Nanobody mutations against an EndoU/RelE-like nuclease domain protein

The target is the Phage-Barnase-EndoU-ColicinE5/D-RelE like nuclease 2 domain-containing protein.

Target sequence: MEIVKSINGVPIRLTDERWVHIVENHDDLAGYYDEVLNTIESPDYVVKGYAQALIALKESGENRFLAVVYKETSNDDGFIITAYFTSKIKLEREVIVWQQQK

Starting nanobody, numbered sequentially along the chain: ELQLVESGGGLVQAGGSLTVSCAASGFTLSSYWVGWSRQAPGKERELVAMIFSEDIGDYADTVEGRFTISRDNAKNTLYLQMNSLKPEDTAMYYCVAIPKGYTFSADDDDNYWGQGTQVTVSG

Computed backbone of the complex, before any changes:
């Protein structure tokens, strides 16, 4: 199990069992374990997801992101729900709650 | 043809329980991110529950601890178990299916919605 801090300083856990589940549903993520964790620590954007989930976005090429969906359950706990590569996100349609300064 | 059909709504007393269902046809629910939204009279739609993976649901604050989302892949059916119902839970309840790779926005034109099932909670 690995723990990384979100942009809010909240510890976000990724268990080995969760990682296996993510790769089973998104096999193009095999070998990107460290990149998923780094996206939580150092995203380019964090956008609001459904309900209380947050989505950390890291640019991964032209019009492409690594998206990591996570939840902060308290100031002291959170976890990664899922991750995926995508070219379908339109930032102008999103609620951006945090953005990396350039 | 892709369809989502909700059922199981009705009248229930405050404190009671109710399960609503959503049957999918023309597509496989496990290929989508799926959830429940509701709309009370005179209010905007509110996403109340989503399934992000087989074993993880996420909930709005207003229903956390009272509602449980689940999916039966063999029946291609999504469920919402609603416990400890309150009059403010009165709404039309909609099933939503969202193509994977999006940000789970309920406002996206590519989402599929059912016709809804009415839940009325009398106080």
């Amino acid at each position: 199990m690995e723990i990384v801090k979100s942009i809010n300083g909240v510890p976000i856990r990724l268990t080995d069992e969760r990682w296996v589940h993510i790769v089973e549903n998104h096999d193009d993520l095999a070998g990107y374990y460290d990149e998923v964790l780094n996206t939580i620590e150092s995203p380019d954007y964090v956008v609001k997801g459904y309900a209380q989930a947050l989505i950390a976005l890291k640019e991964s090429g032209e019009n492409r992101f690594l998206a990591v969906v996570y939840k902060e359950t308290s100031n002291d706990d959170g976890f990664i729900i899922t991750a995926y590569f995508t070219s379908k996100i339109k930032l102008e349609r999103e609620v951006i709650v945090w953005q990396q300064q350039k | 043809e892709l369809q989502l059909v909700e059922s199981g709504g009705g009248l229930v007393q405050a404190g009671g329980s109710l399960t609503v269902s959503c049957a999918a046809s023309g597509f496989t629910l496990s290929s989508y991110w799926v959830g429940w939204s509701r709309q009370a009279p005179g209010k905007e739609r509110e996403l109340v529950a989503m399934i992000f993976s087989e074993d993880i649901g996420d909930y709005a604050d207003t229903v956390e601890g009272r509602f449980t989302i689940s999916r039966d892949n063999a029946k291609n059916t999504l469920y919402l178990q609603m416990n400890s119902l309150k009059p403010e839970d009165t709404a039309m309840y909609y099933c939503v299916a969202i193509p994977k790779g999006y940000t789970f926005s309920a406002d996206d034109d590519d989402n599929y919605w059912g016709q809804g099932t009415q839940v009325t909670v009398s106080g």

All structures and binding outcomes here are computed predictions, and none has been measured.

1. The first variant mutates the binder from D to G at position 55, D to S at position 58 and F to L at position 104, and is predicted to be harmless, with no real gain. Neither it nor the starting design has a reliably modelled pose, so contacts cannot be compared. The starting design remains the reference, the best design so far, on which the next variant is built.

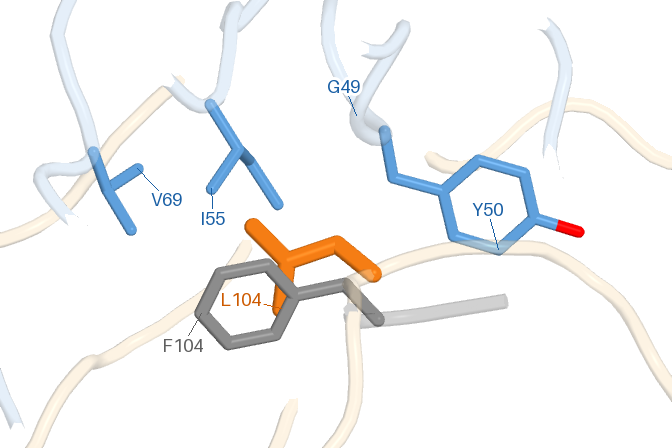
F to L at position 104 beside target G49, Y50, I55 and V69, with the old side chain gray, the new one orange and target residues blue. Only one of the repeated predictions is pictured each time, with dashes for its possible hydrogen bonds; a bond that most other predictions lack is treated as absent in the text.

2. Mutating E to D at position 54 and Y to H at position 59, both in CDR2, is predicted to be helpful. A credible pose now emerges, in which the backbone of binder H59 hydrogen-bonds to K71 on a target strand, while binder D54 makes no lasting contact. These contacts do not reveal which mutation matters. Both enter the reference.

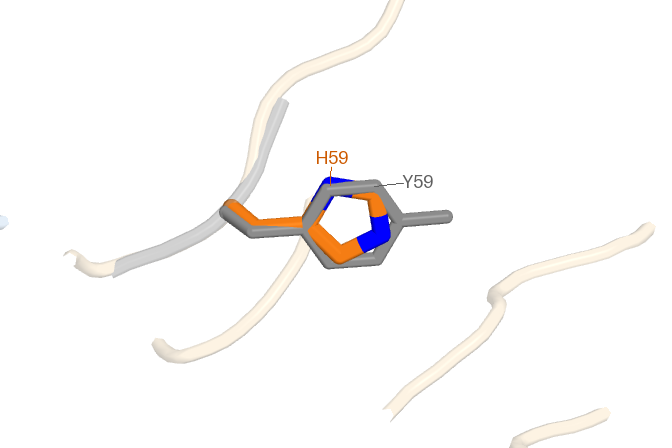
Y to H at position 59, with the old binder laid onto the new pose and no target residue near enough to draw.

3. G to T at position 57 in CDR2, with S to R at position 105 in CDR3, is predicted to be helpful and gives the new reference. Position 57 has no stable contact before or after. Binder R105, unlike the serine, grazes target K48, R93, E94 and V95. Attraction to E94 may contribute, but such light contact with mixed charges explains little.

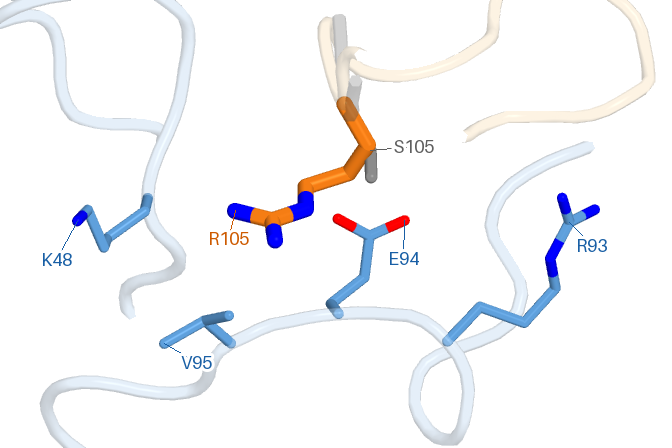
S to R at position 105, near target K48, R93, E94 and V95.

4. F to W at position 52 and F to I at position 104 are together predicted to be very harmful. In the reference, binder F52 rests against target Y50, I81 and T82, and binder F104 against target Y50, I55 and V69. The variant cannot be placed with confidence. This largely hydrophobic strand surface may be sensitive to side-chain shape, though either mutation could be responsible.

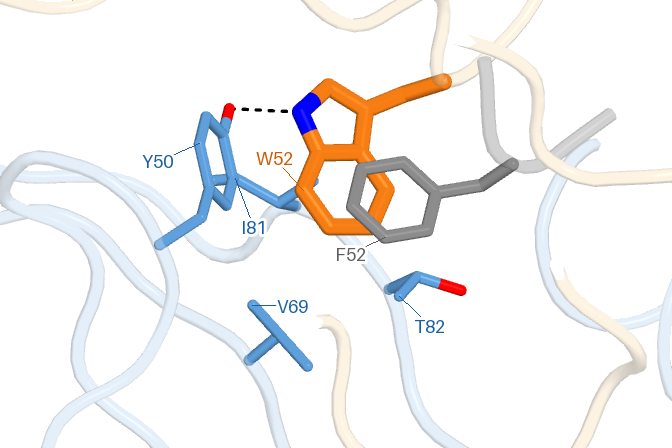
F to W at position 52, among target Y50, V69, I81 and T82.

5. A variant with S to F at position 53, D to G at position 58 and D to K at position 108 is predicted to be strongly harmful. In the reference, binder S53 hydrogen-bonds to target N25, binder D58 hydrogen-bonds to target Y50 and forms a salt bridge with K71, and binder D108 pairs with target R93. No dependable pose survives their replacement. A lysine facing R93 could be repelled, but its effect is not isolated.

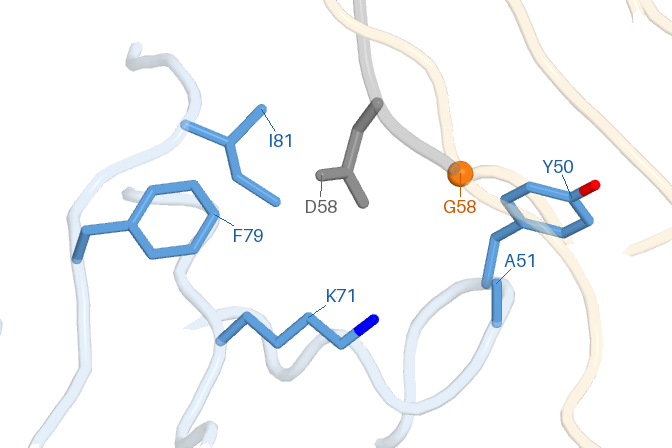
D to G at position 58, with target Y50, A51, K71, F79 and I81.

6. Combining D to V at position 58 with H to Y at position 59 is predicted to be very harmful. Binder V58 still meets target I81 but gives up the aspartate's bonds to Y50 and K71, while binder Y59 keeps the backbone bond to K71. The pose moves, adding a salt bridge from binder R105 to target E94 and losing packing at target H21 and N25. The cost may lie in that movement or in the return to tyrosine, so valine alone cannot be blamed.

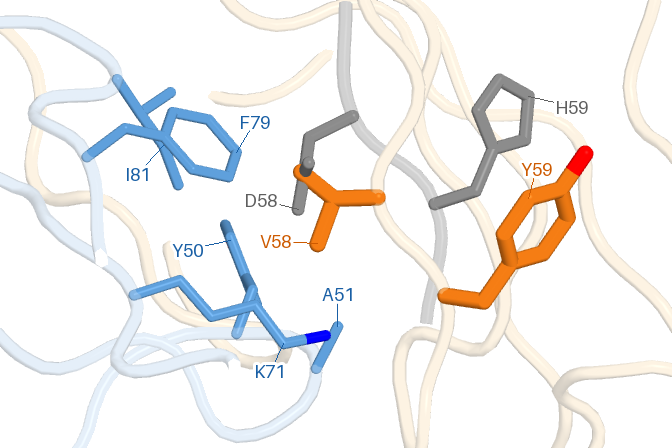
D to V at position 58 and H to Y at position 59, near target Y50, K71 and I81.

7. On its own, D to Q at position 109 in CDR3 is predicted to be harmless but no improvement. Neither side chain holds a contact with the target, which probably explains why the charge is dispensable. The reference keeps D109.

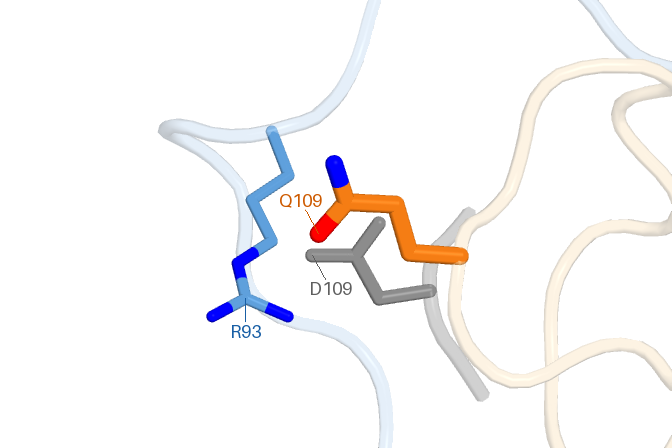
D to Q at position 109, shown with target R93.

8. D to Y at position 55 in CDR2, paired with G to M at position 101 in CDR3, is predicted to be severely harmful. In the reference, binder D55 lies against target H21, close to the similarly charged E24, and the backbone of binder G101 hydrogen-bonds to target T86. The variant has no trustworthy pose. Added bulk at either site may outweigh any relief of repulsion.

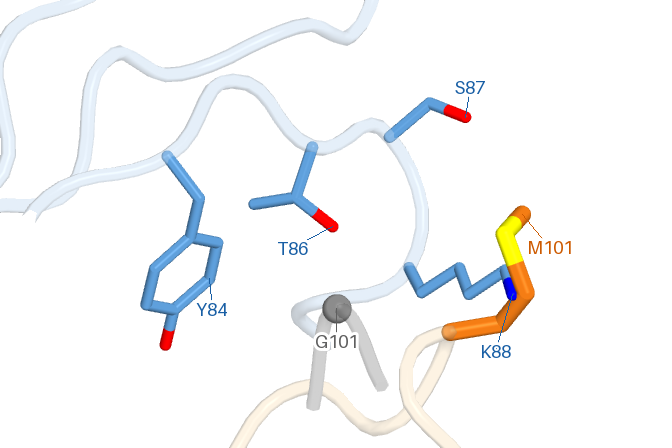
G to M at position 101, with the variant laid onto the earlier pose beside target Y84, T86, S87 and K88.

9. F to L at position 52, K to F at position 100 and D to G at position 109 are jointly predicted to be very harmful. Binder L52 retains target Y50 and I81 but no longer reaches T82. Binder F100 only brushes target K88, where the lysine made a backbone hydrogen bond. Binder D61 gains a bond to target Q52, while binder S53 loses its hold on target N25. Reduced coverage by leucine is one plausible cause.

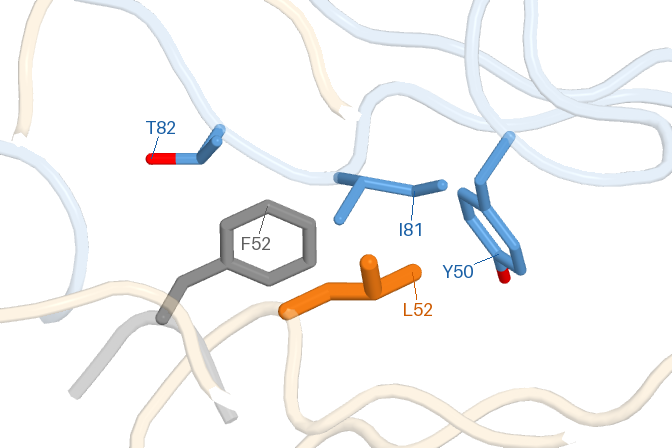
F to L at position 52, beside target Y50, I81 and T82.

10. The single mutation I to G at position 56 in CDR2 is predicted to be very helpful. The isoleucine sits against target H21, I22, I81 and T82, whereas glycine only skims R18 and I81. The binder repositions: its W33 meets target Y50, its framework L47 meets target A51, and its D54 backbone hydrogen-bonds to target R18. Binder S53 and D55 lose their packing on the target helix, and D55 leaves the like-charged target E24. Removing the side chain seems to let the whole binder settle better. This variant becomes the reference.

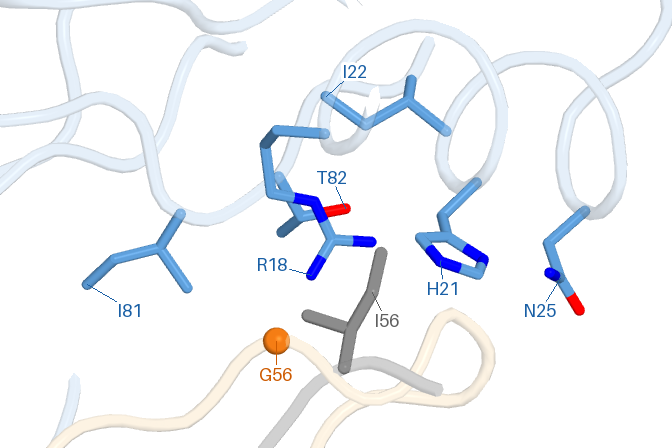
I to G at position 56, with target R18, H21, I22, N25, I81 and T82.

11. Mutating G to Y at position 56 is predicted to be strongly harmful. The tyrosine presses against target R18 and I81, and binder D58 and K100 regain bonds to target Y50 and K88, respectively. However, the contacts just acquired by binder W33, L47 and D54 disappear. With both isoleucine and tyrosine well behind glycine, bulk here probably obstructs the better arrangement.

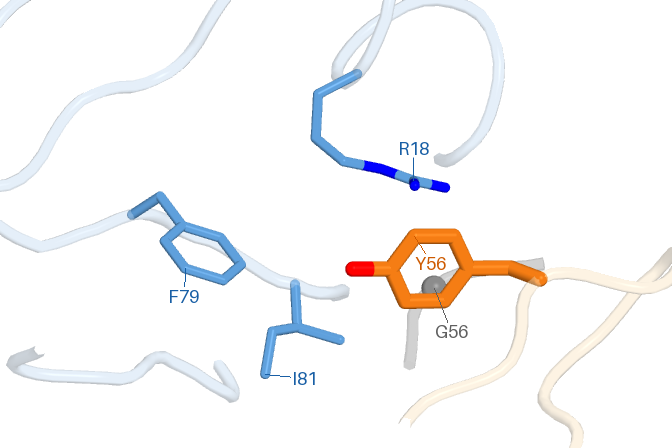
G to Y at position 56, near target R18, F79 and I81.

12. F to M at position 52 with S to Q at position 53 is predicted to be very harmful. Binder M52 keeps target I81 and T82 but loses Y50. Binder Q53 hydrogen-bonds to the backbone of target N25, a residue serine hardly reached. New backbone bonds form in CDR3, but binder D54 parts from target H21 and binder D58 from target A51. The added bonds apparently cannot offset these losses, among which the aromatic contact with Y50 may matter.

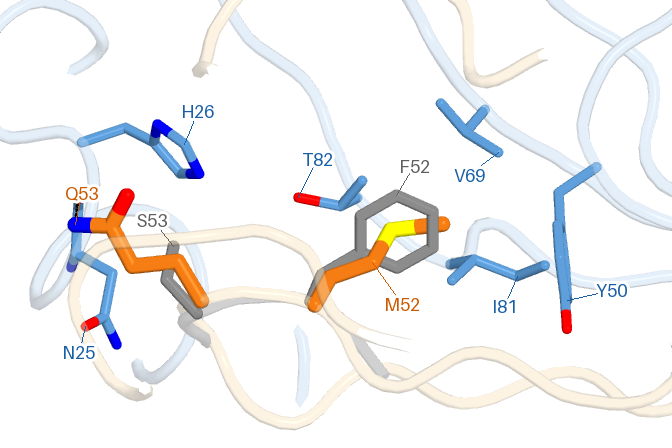
F to M at position 52 and S to Q at position 53, with target N25, H26, Y50, I81 and T82.

13. Together, M to S at position 50 in CDR2 and F to V at position 104 in CDR3 are predicted to be severely harmful. Both binder positions still touch target Y50, and the gains and losses elsewhere match those of variant 12. The smaller side chains probably bury the target's ring less fully, although their separate effects are unknown.

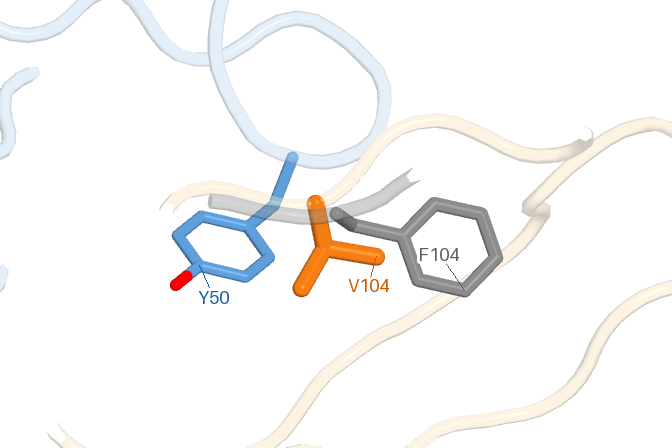
F to V at position 104, beside target Y50.

14. A variant carrying F to Y at position 52, T to R at position 103 and F to W at position 104 is predicted to be very harmful. Both aromatic positions keep their partners. Binder R103 trades threonine's hydrogen bond to target E94 for a salt bridge and also reaches target Y50 and the K48 backbone. Binder R105 pairs with E94 too, but binder L47, D61 and I98 lose contacts with target A51, Q52 and Y50, respectively. The larger side chains may ease the binder away from that stretch.

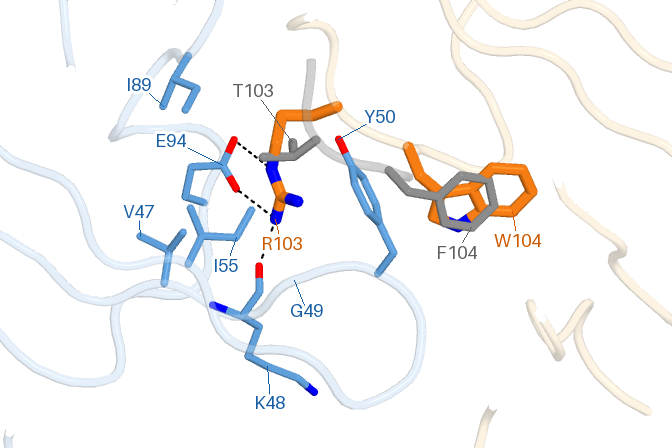
T to R at position 103 and F to W at position 104, among target K48, Y50, I55, I89 and E94.

15. D to V at position 54 and T to V at position 103 are predicted to be strongly harmful as a pair. In the reference, binder D54 nestles against target helix residues R18, H21, I22 and N25, with a salt bridge to R18 and a hydrogen bond to target T82. Binder T103 touches target I89 and hydrogen-bonds to E94. The variant lacks a reliable pose, plausibly because a valine side chain can make none of these polar bonds.

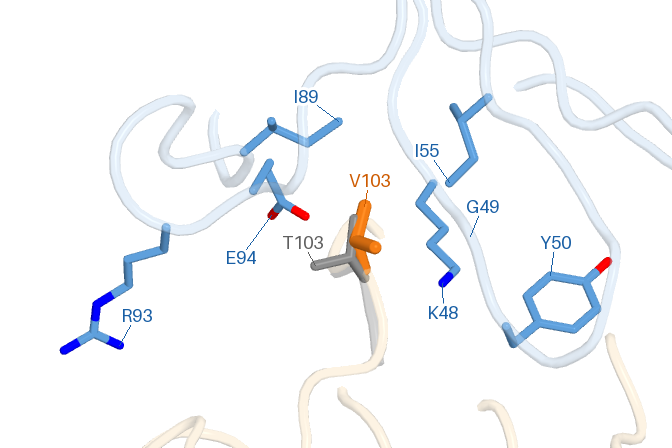
T to V at position 103, with target K48, Y50, I89, R93 and E94.

16. W to F at position 33 in CDR1, D to V at position 58 and F to Y at position 104 are together predicted to be helpful. Binder F33 keeps target Y50 and Y84, and binder Y104 keeps Y50. Binder V58 gives up the aspartate's salt bridge with target K71 and its bonds to the backbone of A51, Q52 and A53, lying instead against target Y50 and I81. Binder D54, D61 and I98 also shed contacts. Hydrophobic cover around Y50 may compensate, but no single mutation can be credited. All three enter the reference.

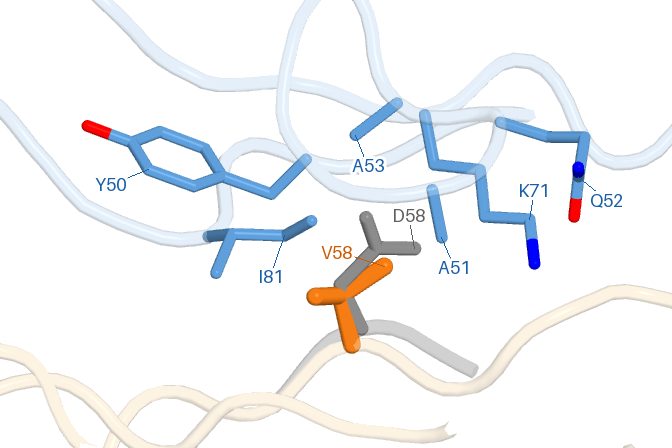
D to V at position 58, near target Y50, A51, Q52, A53, K71 and I81.

17. F to D at position 33 with T to V at position 57 is predicted to be harmful. Binder D33 loses the ring's contacts with target Y50 and Y84, while position 57 stays at the fringe of the interface. Some packing is gained around target Y50 and A51, but salt bridges break between binder E64 and target K71 and between binder D108 and target R93. A short, charged side chain probably suits the two tyrosines poorly. The reference is unchanged.

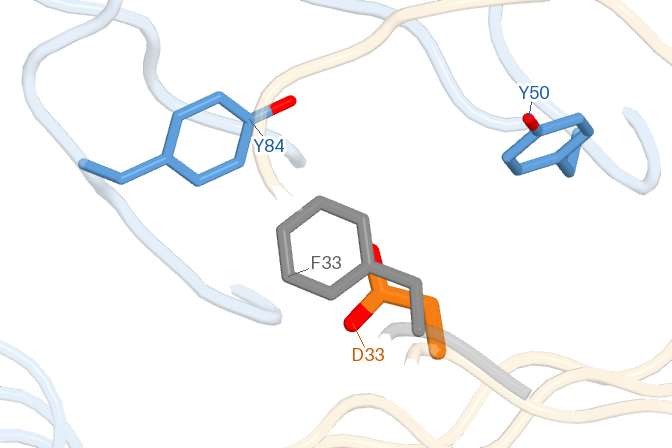
F to D at position 33, beside target Y50 and Y84.

The best design is variant 16, which has a confidently modelled interface and is predicted to be far better than the start. It carries forward F33, D54, G56, T57, V58, H59, Y104 and R105.

Final sequence: ELQLVESGGGLVQAGGSLTVSCAASGFTLSSYFVGWSRQAPGKERELVAMIFSDDGTVHADTVEGRFTISRDNAKNTLYLQMNSLKPEDTAMYYCVAIPKGYTYRADDDDNYWGQGTQVTVSG

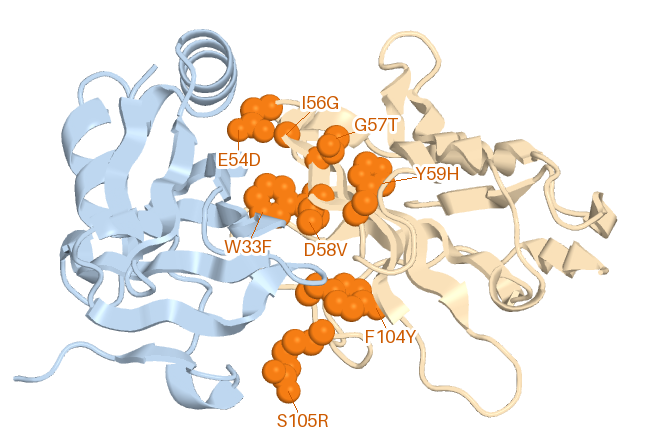
The whole final complex, with the target pale blue, the binder pale orange and side chains that differ from the start as orange spheres.

The predictions favor a binder that surrounds target Y50 with aromatic and hydrophobic side chains, here F33, L47, M50, F52, V58 and Y104. Binder F52 also covers target I81 and T82, and every variant replacing it fares much worse, though always alongside other mutations. Valine at position 58 appears in both a harmful and a helpful variant, so its value may depend on its neighbours. The clearest single preference is for glycine at position 56.

Around this core, the predictions favor well-placed polar groups: binder D54 at target R18 and T82, binder T103 at target E94, binder D61 and E64 at target K71, and binder D108 at target R93. The backbones of binder H59, G101 and Y102 add hydrogen bonds to target K71, T86 and Y50, respectively.

The predictions argue against bulk at binder position 56. Less certainly, because the mutations come in groups, they disfavor an acid at 33, small side chains at 50 and 104, bulk at 101, and valine at 54 and 103. Extra local contacts are a poor guide on this target when they cost the binder its fit around target Y50 and A51.